Biochemist: What is the starting design, and how does it sit? The target is a bacterial T9SS type A sorting domain-containing protein: MVWKRALSDFGITSVNQINDEIPSGFELKQNYPNPFNPSTSIQFSVQSSRYVSLKVYDVVGREIATLVNNELPAGSYKYDFDGSKLSSGIYFYRLISGSFSEIKKMALIK

The binder is a nanobody, numbered sequentially along its chain: QVQLVESGGGLVQAGGSLRLSCAASGSLFLIRRMGWYRQAPGKQRELVAAIVFDIYTYYADSVKGRFTLSRDNAKNTVYLQMNSLKPEDTAVYYCNVRMEEDYWGQGTQVTVSS

Structural biologist: Its CDR2 residues Val52, Phe53, Ile55 and Tyr56 surround target Phe92, on a strand. Binder Leu47 and Tyr58 meet target loop residue Val60, while Arg32 and Arg33 in CDR1 hydrogen-bond to that loop's backbone. All structures and binding effects here are computed estimates, without experimental testing.

Biochemist: What comes of isoleucine in place of Leu28 and threonine in place of Val52?

Structural biologist: They are expected to help, and become the baseline. Thr52 adds a hydrogen bond to the target's Val59 backbone, and binder Arg98 now reaches the same loop, though other contacts lapse. Position 28 makes no lasting contact, but neither mutation can be credited alone.

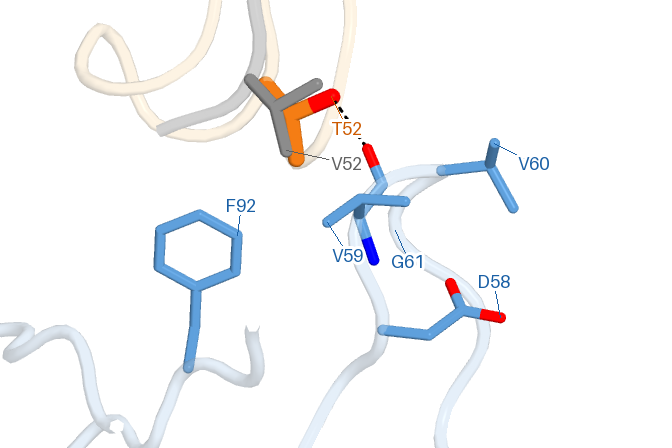
Threonine (orange) in place of Val52 (gray), with target Val59, Val60 and Phe92 (blue). Each close-up shows one of several predicted models, with close polar atoms joined by dashes; a bond that most other predictions lack is treated as absent in the text.

Biochemist: And phenylalanine in place of Ile55, with methionine in place of Tyr56?

Structural biologist: That is expected to hurt badly. Both original residues rest on target Phe92, and the variant has no reliable placement. Hydrophobicity alone seems insufficient here.

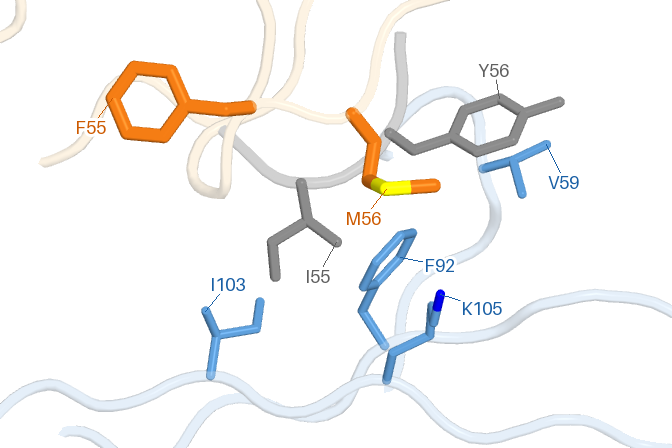
Phe55 and Met56, overlaid on the baseline pose, near target Val59 and Phe92.

Biochemist: Glutamate in place of Met34 and arginine in place of Glu101?

Structural biologist: No real change is expected, so the baseline stays. Neither position engages the target steadily, and new hydrogen bonds from binder Leu30 and Arg33 bring no evident benefit.

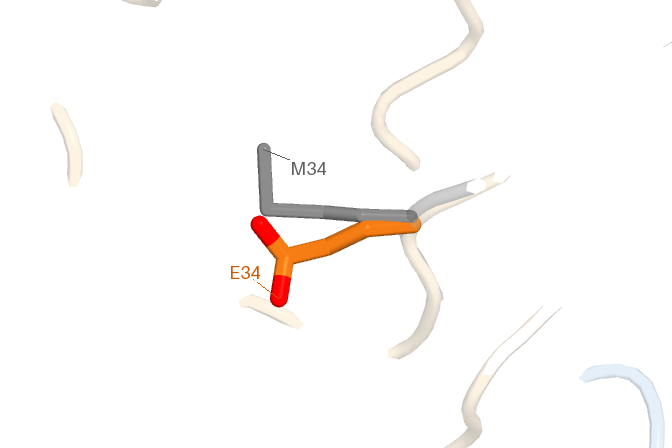
Glutamate in place of Met34, with no target residue near enough to draw.

Biochemist: What about asparagine in place of Arg32 and methionine in place of Thr52?

Structural biologist: Expect them to hurt greatly. Arg32 lies against target Tyr57 and Gly61, and Thr52 against Val59; without them, the pose becomes uncertain. Asparagine may be too short, or methionine too long.

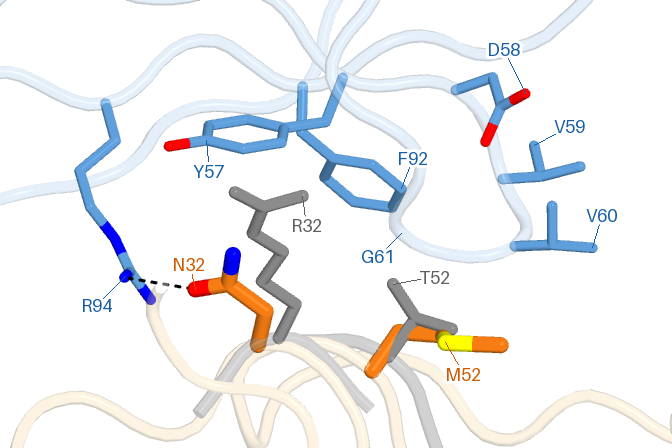
Asn32 and Met52 with target Tyr57, Val59 and Gly61.

Biochemist: Isoleucine in place of Arg33 and serine in place of Tyr56?

Structural biologist: These are expected to hurt severely, leaving no dependable pose. Isoleucine's side chain cannot reproduce Arg33's hydrogen bond to the target's Val59 backbone, and serine lacks the ring that covers target Val59 and Phe92. Either loss could matter.

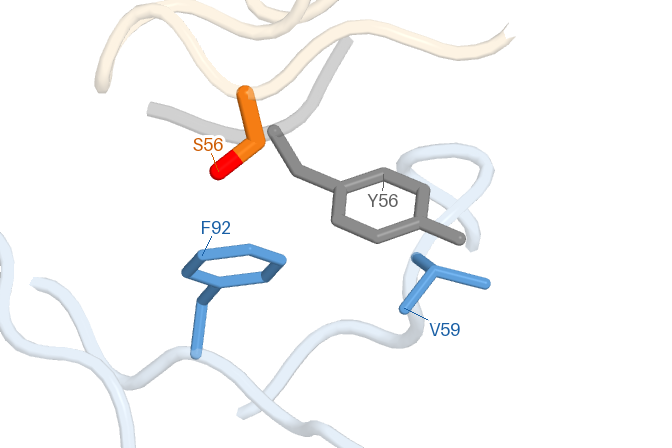
Ser56, overlaid on the baseline pose, near target Val59 and Phe92.

Biochemist: How about valine in place of Ile31 and lysine in place of Arg98?

Structural biologist: This round is expected to help, and both mutations carry forward. Position 31 still only grazes target Arg94. Lys98 gives up arginine's contacts with target Val60 and Gly61, but may ease repulsion from target Arg62. Meanwhile, the backbone of binder Leu30 hydrogen-bonds to target Arg94, and binder Arg33 and Leu47 regain their contacts with Val60.

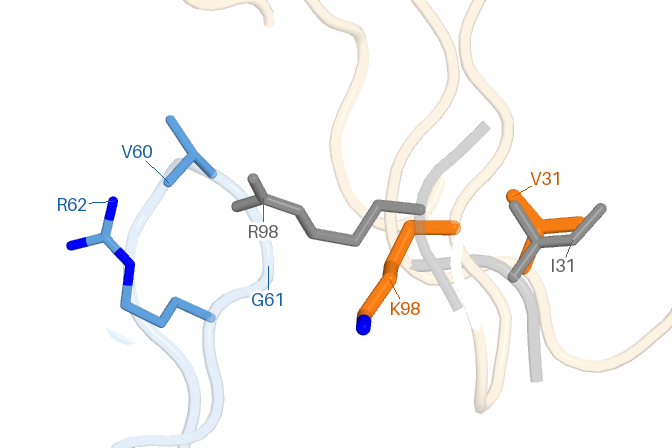
Lys98 and Val31 with target Val60, Gly61 and Arg62.

Biochemist: Valine in place of Thr52 and histidine in place of Tyr58?

Structural biologist: They should make little difference, and are not kept. Valine loses the hydrogen bond but preserves packing against target Val59, Val60 and Phe92. Histidine meets Val60 as tyrosine does. Shape may count for more than the hydroxyl at 52.

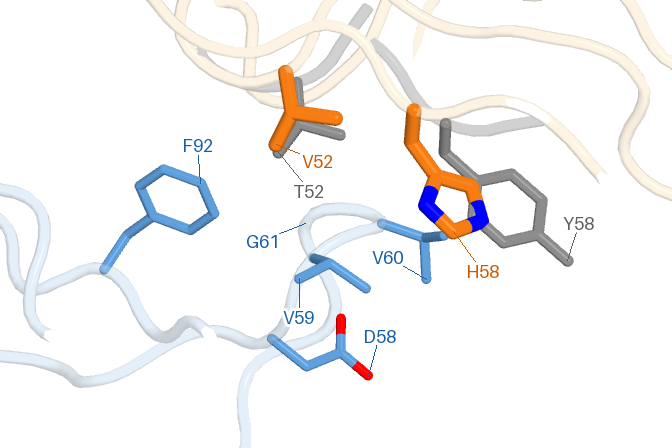
Val52 and His58 with target Val59, Val60 and Phe92.

Biochemist: Tyrosine in place of Ile55 and phenylalanine in place of Tyr56?

Structural biologist: The pair is expected to hurt substantially. The original residues share target Phe92, with Tyr56 also reaching Val59 and Ile90, whereas the variant cannot be placed with confidence. A ring at 55 may crowd the patch, or the hydroxyl at 56 may matter.

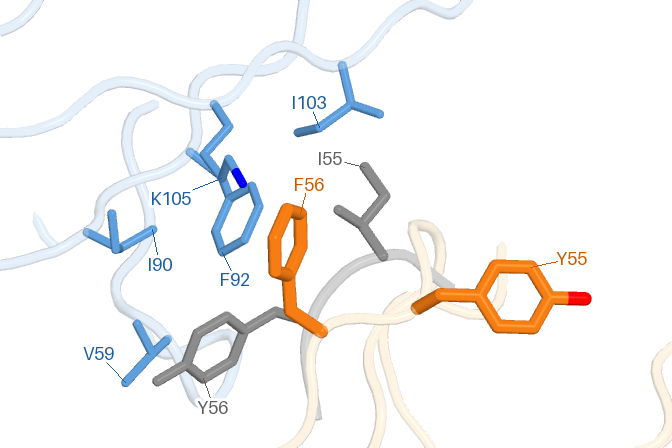
Tyr55 and Phe56, overlaid on the baseline pose, near target Val59, Ile90 and Phe92.

Biochemist: Serine in place of Phe29 and isoleucine in place of Arg32?

Structural biologist: Together they are expected to help, giving a new baseline. Ile32 fits against target Tyr57 and Gly61, trading arginine's hydrogen bond to the Gly61 backbone for nonpolar packing. Removing a positive charge near target Arg94 plausibly contributes. Position 29 has no stable contact, though an indirect effect is possible.

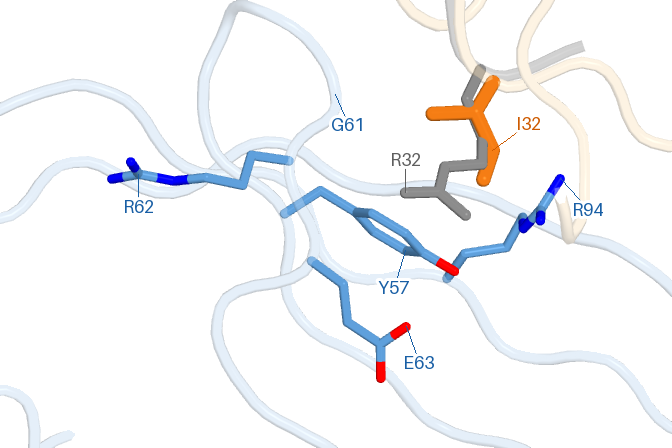
Isoleucine in place of Arg32, with target Tyr57, Gly61 and Arg94.

Biochemist: Asparagine in place of Leu30 and arginine in place of Ile32?

Structural biologist: They are expected to hurt considerably. Asn30 gains a hydrogen bond to target Ser101 but loses leucine's packing on Ile96. Arg32 recovers its bond to target Gly61 while bringing positive charge close to Arg94. The added hydrogen bonds apparently fail to compensate.

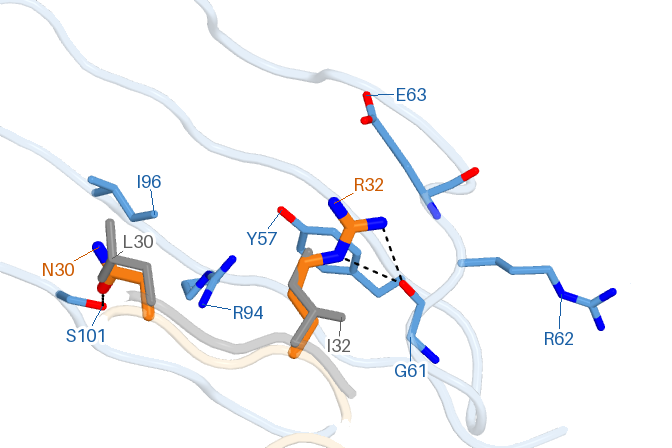
Asn30 and Arg32 with target Gly61, Arg94, Ile96 and Ser101.

Biochemist: Valine in place of Ile55 and leucine in place of Tyr56?

Structural biologist: This is expected to hurt. Both still touch target Phe92, and Leu56 keeps target Val59, so the contacts offer no clear explanation. Smaller side chains may fill the space less well.

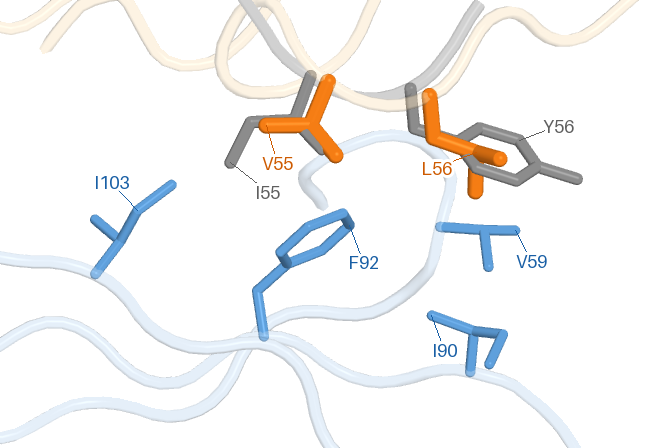
Val55 and Leu56 with target Val59 and Phe92.

Biochemist: Phenylalanine in place of Leu30 and methionine in place of Ile32?

Structural biologist: Expect that to hurt a great deal. Phe30 leans on target Arg94, losing both the backbone hydrogen bond to it and the packing on Ile96. Met32 retains target Tyr57 but not Gly61, and binder Phe53 loses Arg94. These hydrophobic shapes seem to fit poorly together.

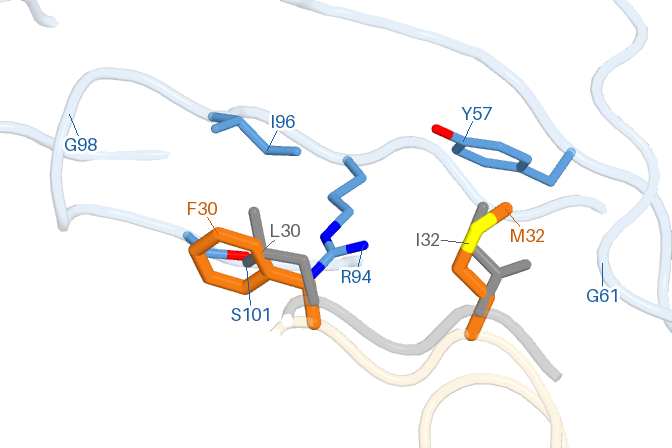
Phe30 and Met32 with target Tyr57, Gly61, Arg94 and Ile96.

Biochemist: Aspartate in place of Ile55 and tyrosine in place of Lys98?

Structural biologist: Those are expected to hurt heavily, with no trustworthy pose resulting. Ile55 covers target Phe92, an unwelcoming surface for a carboxylate. Lys98 only brushes target Gly61, but tyrosine's bulk could also interfere.

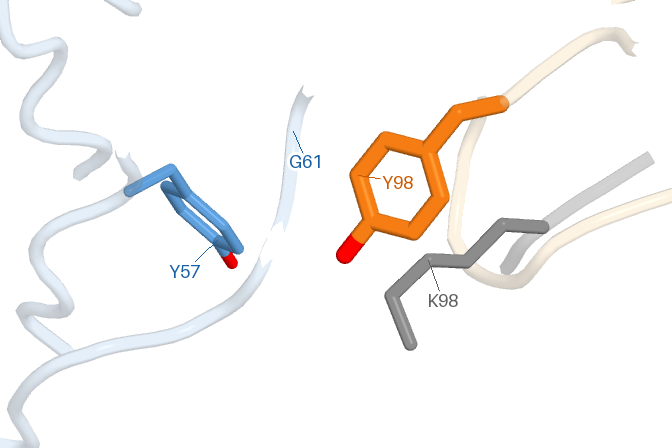
Tyrosine in place of Lys98, near target Tyr57 and Gly61.

Biochemist: Glutamate in place of Ile32 and isoleucine in place of Thr52?

Structural biologist: This round is expected to hurt sharply. Glu32 loses target Tyr57 and scarcely reaches Gly61 or Arg94, despite the latter's opposite charge. Ile52 loses target Val59. Binder Leu30 and Phe53 also let go of Arg94, and extra packing elsewhere in CDR2 apparently cannot offset this.

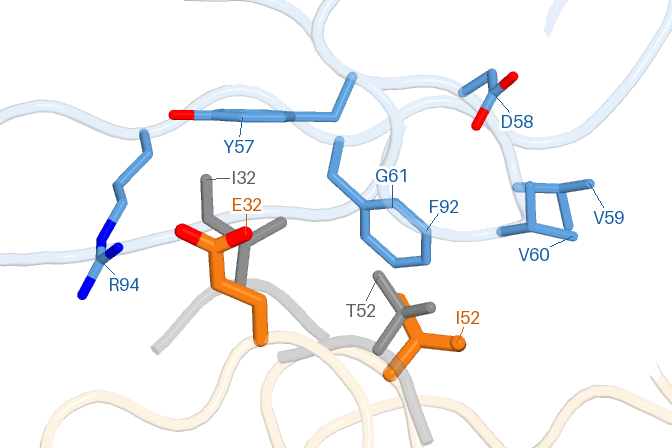
Glu32 and Ile52 with target Tyr57, Val59, Gly61 and Arg94.

Biochemist: Arginine in place of Leu30 and glutamate in place of Arg33?

Structural biologist: They too are expected to hurt markedly. Arg30 keeps leucine's contacts and adds a hydrogen bond to the target's Gly98 backbone. Glu33, however, loses the bond to the target's Val60 backbone, where a carboxylate cannot act as a donor. That makes it the likelier cause, though the pairing leaves doubt.

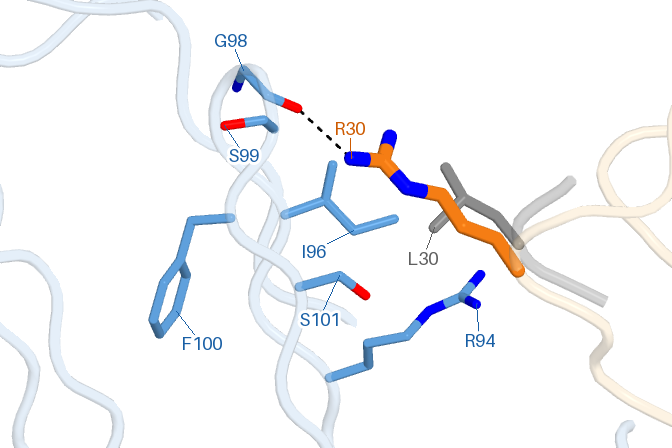
Arginine in place of Leu30, with target Arg94, Ile96 and Gly98.

Biochemist: Valine in place of Thr52 and leucine in place of Lys98?

Structural biologist: The expected effect is negligible, and the baseline stands. Valine again preserves the packing without the hydrogen bond, and Leu98, like lysine, just skims target Gly61. Binder Ile55 and Tyr56 pick up target Ile103 and Ile90, respectively, to no clear advantage.

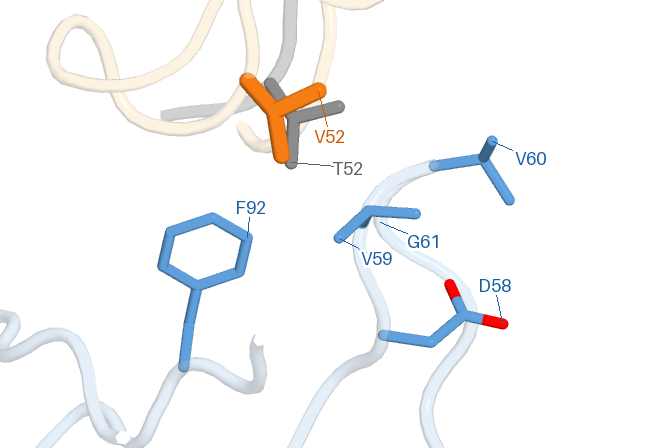
Valine in place of Thr52, with target Val59, Val60 and Phe92.

Biochemist: Tyrosine in place of Ile55 and tyrosine in place of Lys98?

Structural biologist: Expect this to hurt badly; the placement is unreliable. One ring replaces isoleucine at target Phe92, and the other replaces a lysine hardly touching target Gly61. Each has appeared in another unfavorable pair, so either could be responsible.

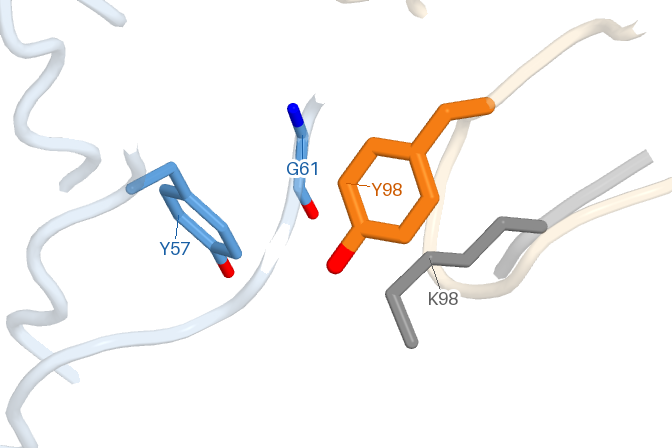
Tyrosine in place of Lys98, beside target Tyr57 and Gly61.

Biochemist: Glutamate in place of Val31 and asparagine in place of Thr52?

Structural biologist: These are expected to hurt greatly, and no convincing pose emerges. Val31 is marginal to the interface, whereas Thr52 nestles among target Val59, Val60 and Phe92. Asparagine probably suits that nonpolar spot poorly, though the new charge at 31 may contribute.

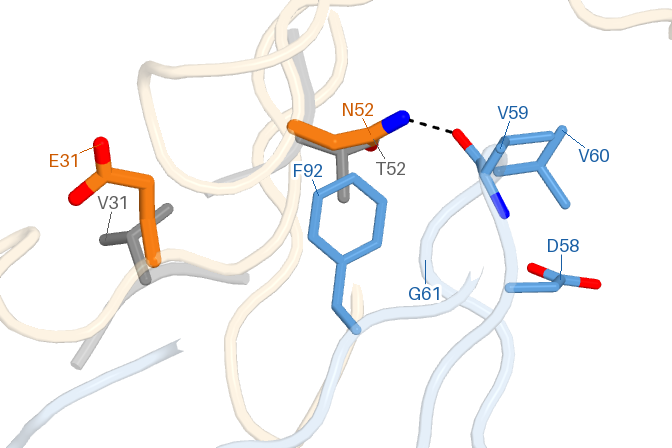
Asn52 and Glu31 with target Val59, Val60 and Phe92.

Biochemist: Which design comes out best?

Structural biologist: The one carrying Ile28, Ser29, Val31, Ile32, Thr52 and Lys98. It has a confidently modeled interface and is predicted to bind far better than the start: QVQLVESGGGLVQAGGSLRLSCAASGSISLVIRMGWYRQAPGKQRELVAAITFDIYTYYADSVKGRFTLSRDNAKNTVYLQMNSLKPEDTAVYYCNVKMEEDYWGQGTQVTVSS

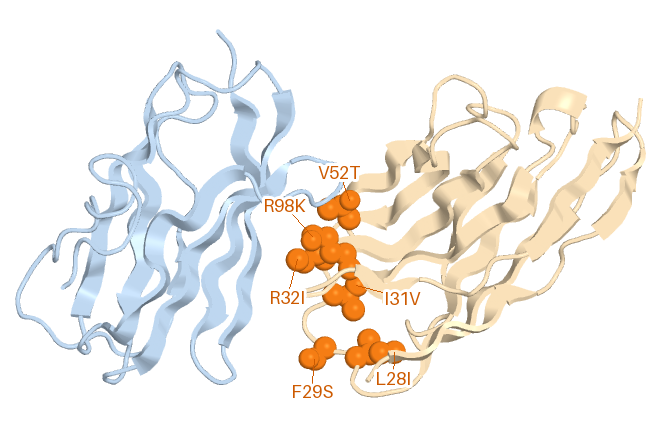
The final complex, with the target pale blue, the binder pale orange and the mutated side chains as orange spheres.

Biochemist: So what does this target want from a binder?

Structural biologist: The predictions favor closely fitted nonpolar contacts, supported by backbone hydrogen bonds. Around target Phe92, they favor binder Ile55 and Tyr56, with a small branched residue, threonine or valine, at 52. Binder Phe53 spans target Tyr57, Phe92, Arg94 and Ile103, though it is never varied. In CDR1, they favor Leu30 against target Ile96, Ile32 against Tyr57 and Gly61, and Arg33 as a donor to the Val60 backbone. Binder Leu47 and a ring at 58 flank that valine.

They argue against rings or acid at binder position 55, replacing Tyr56, larger residues at 52, charge at 32, acid at 33 and tyrosine at 98. Since every mutation comes paired with another, these preferences remain inferences.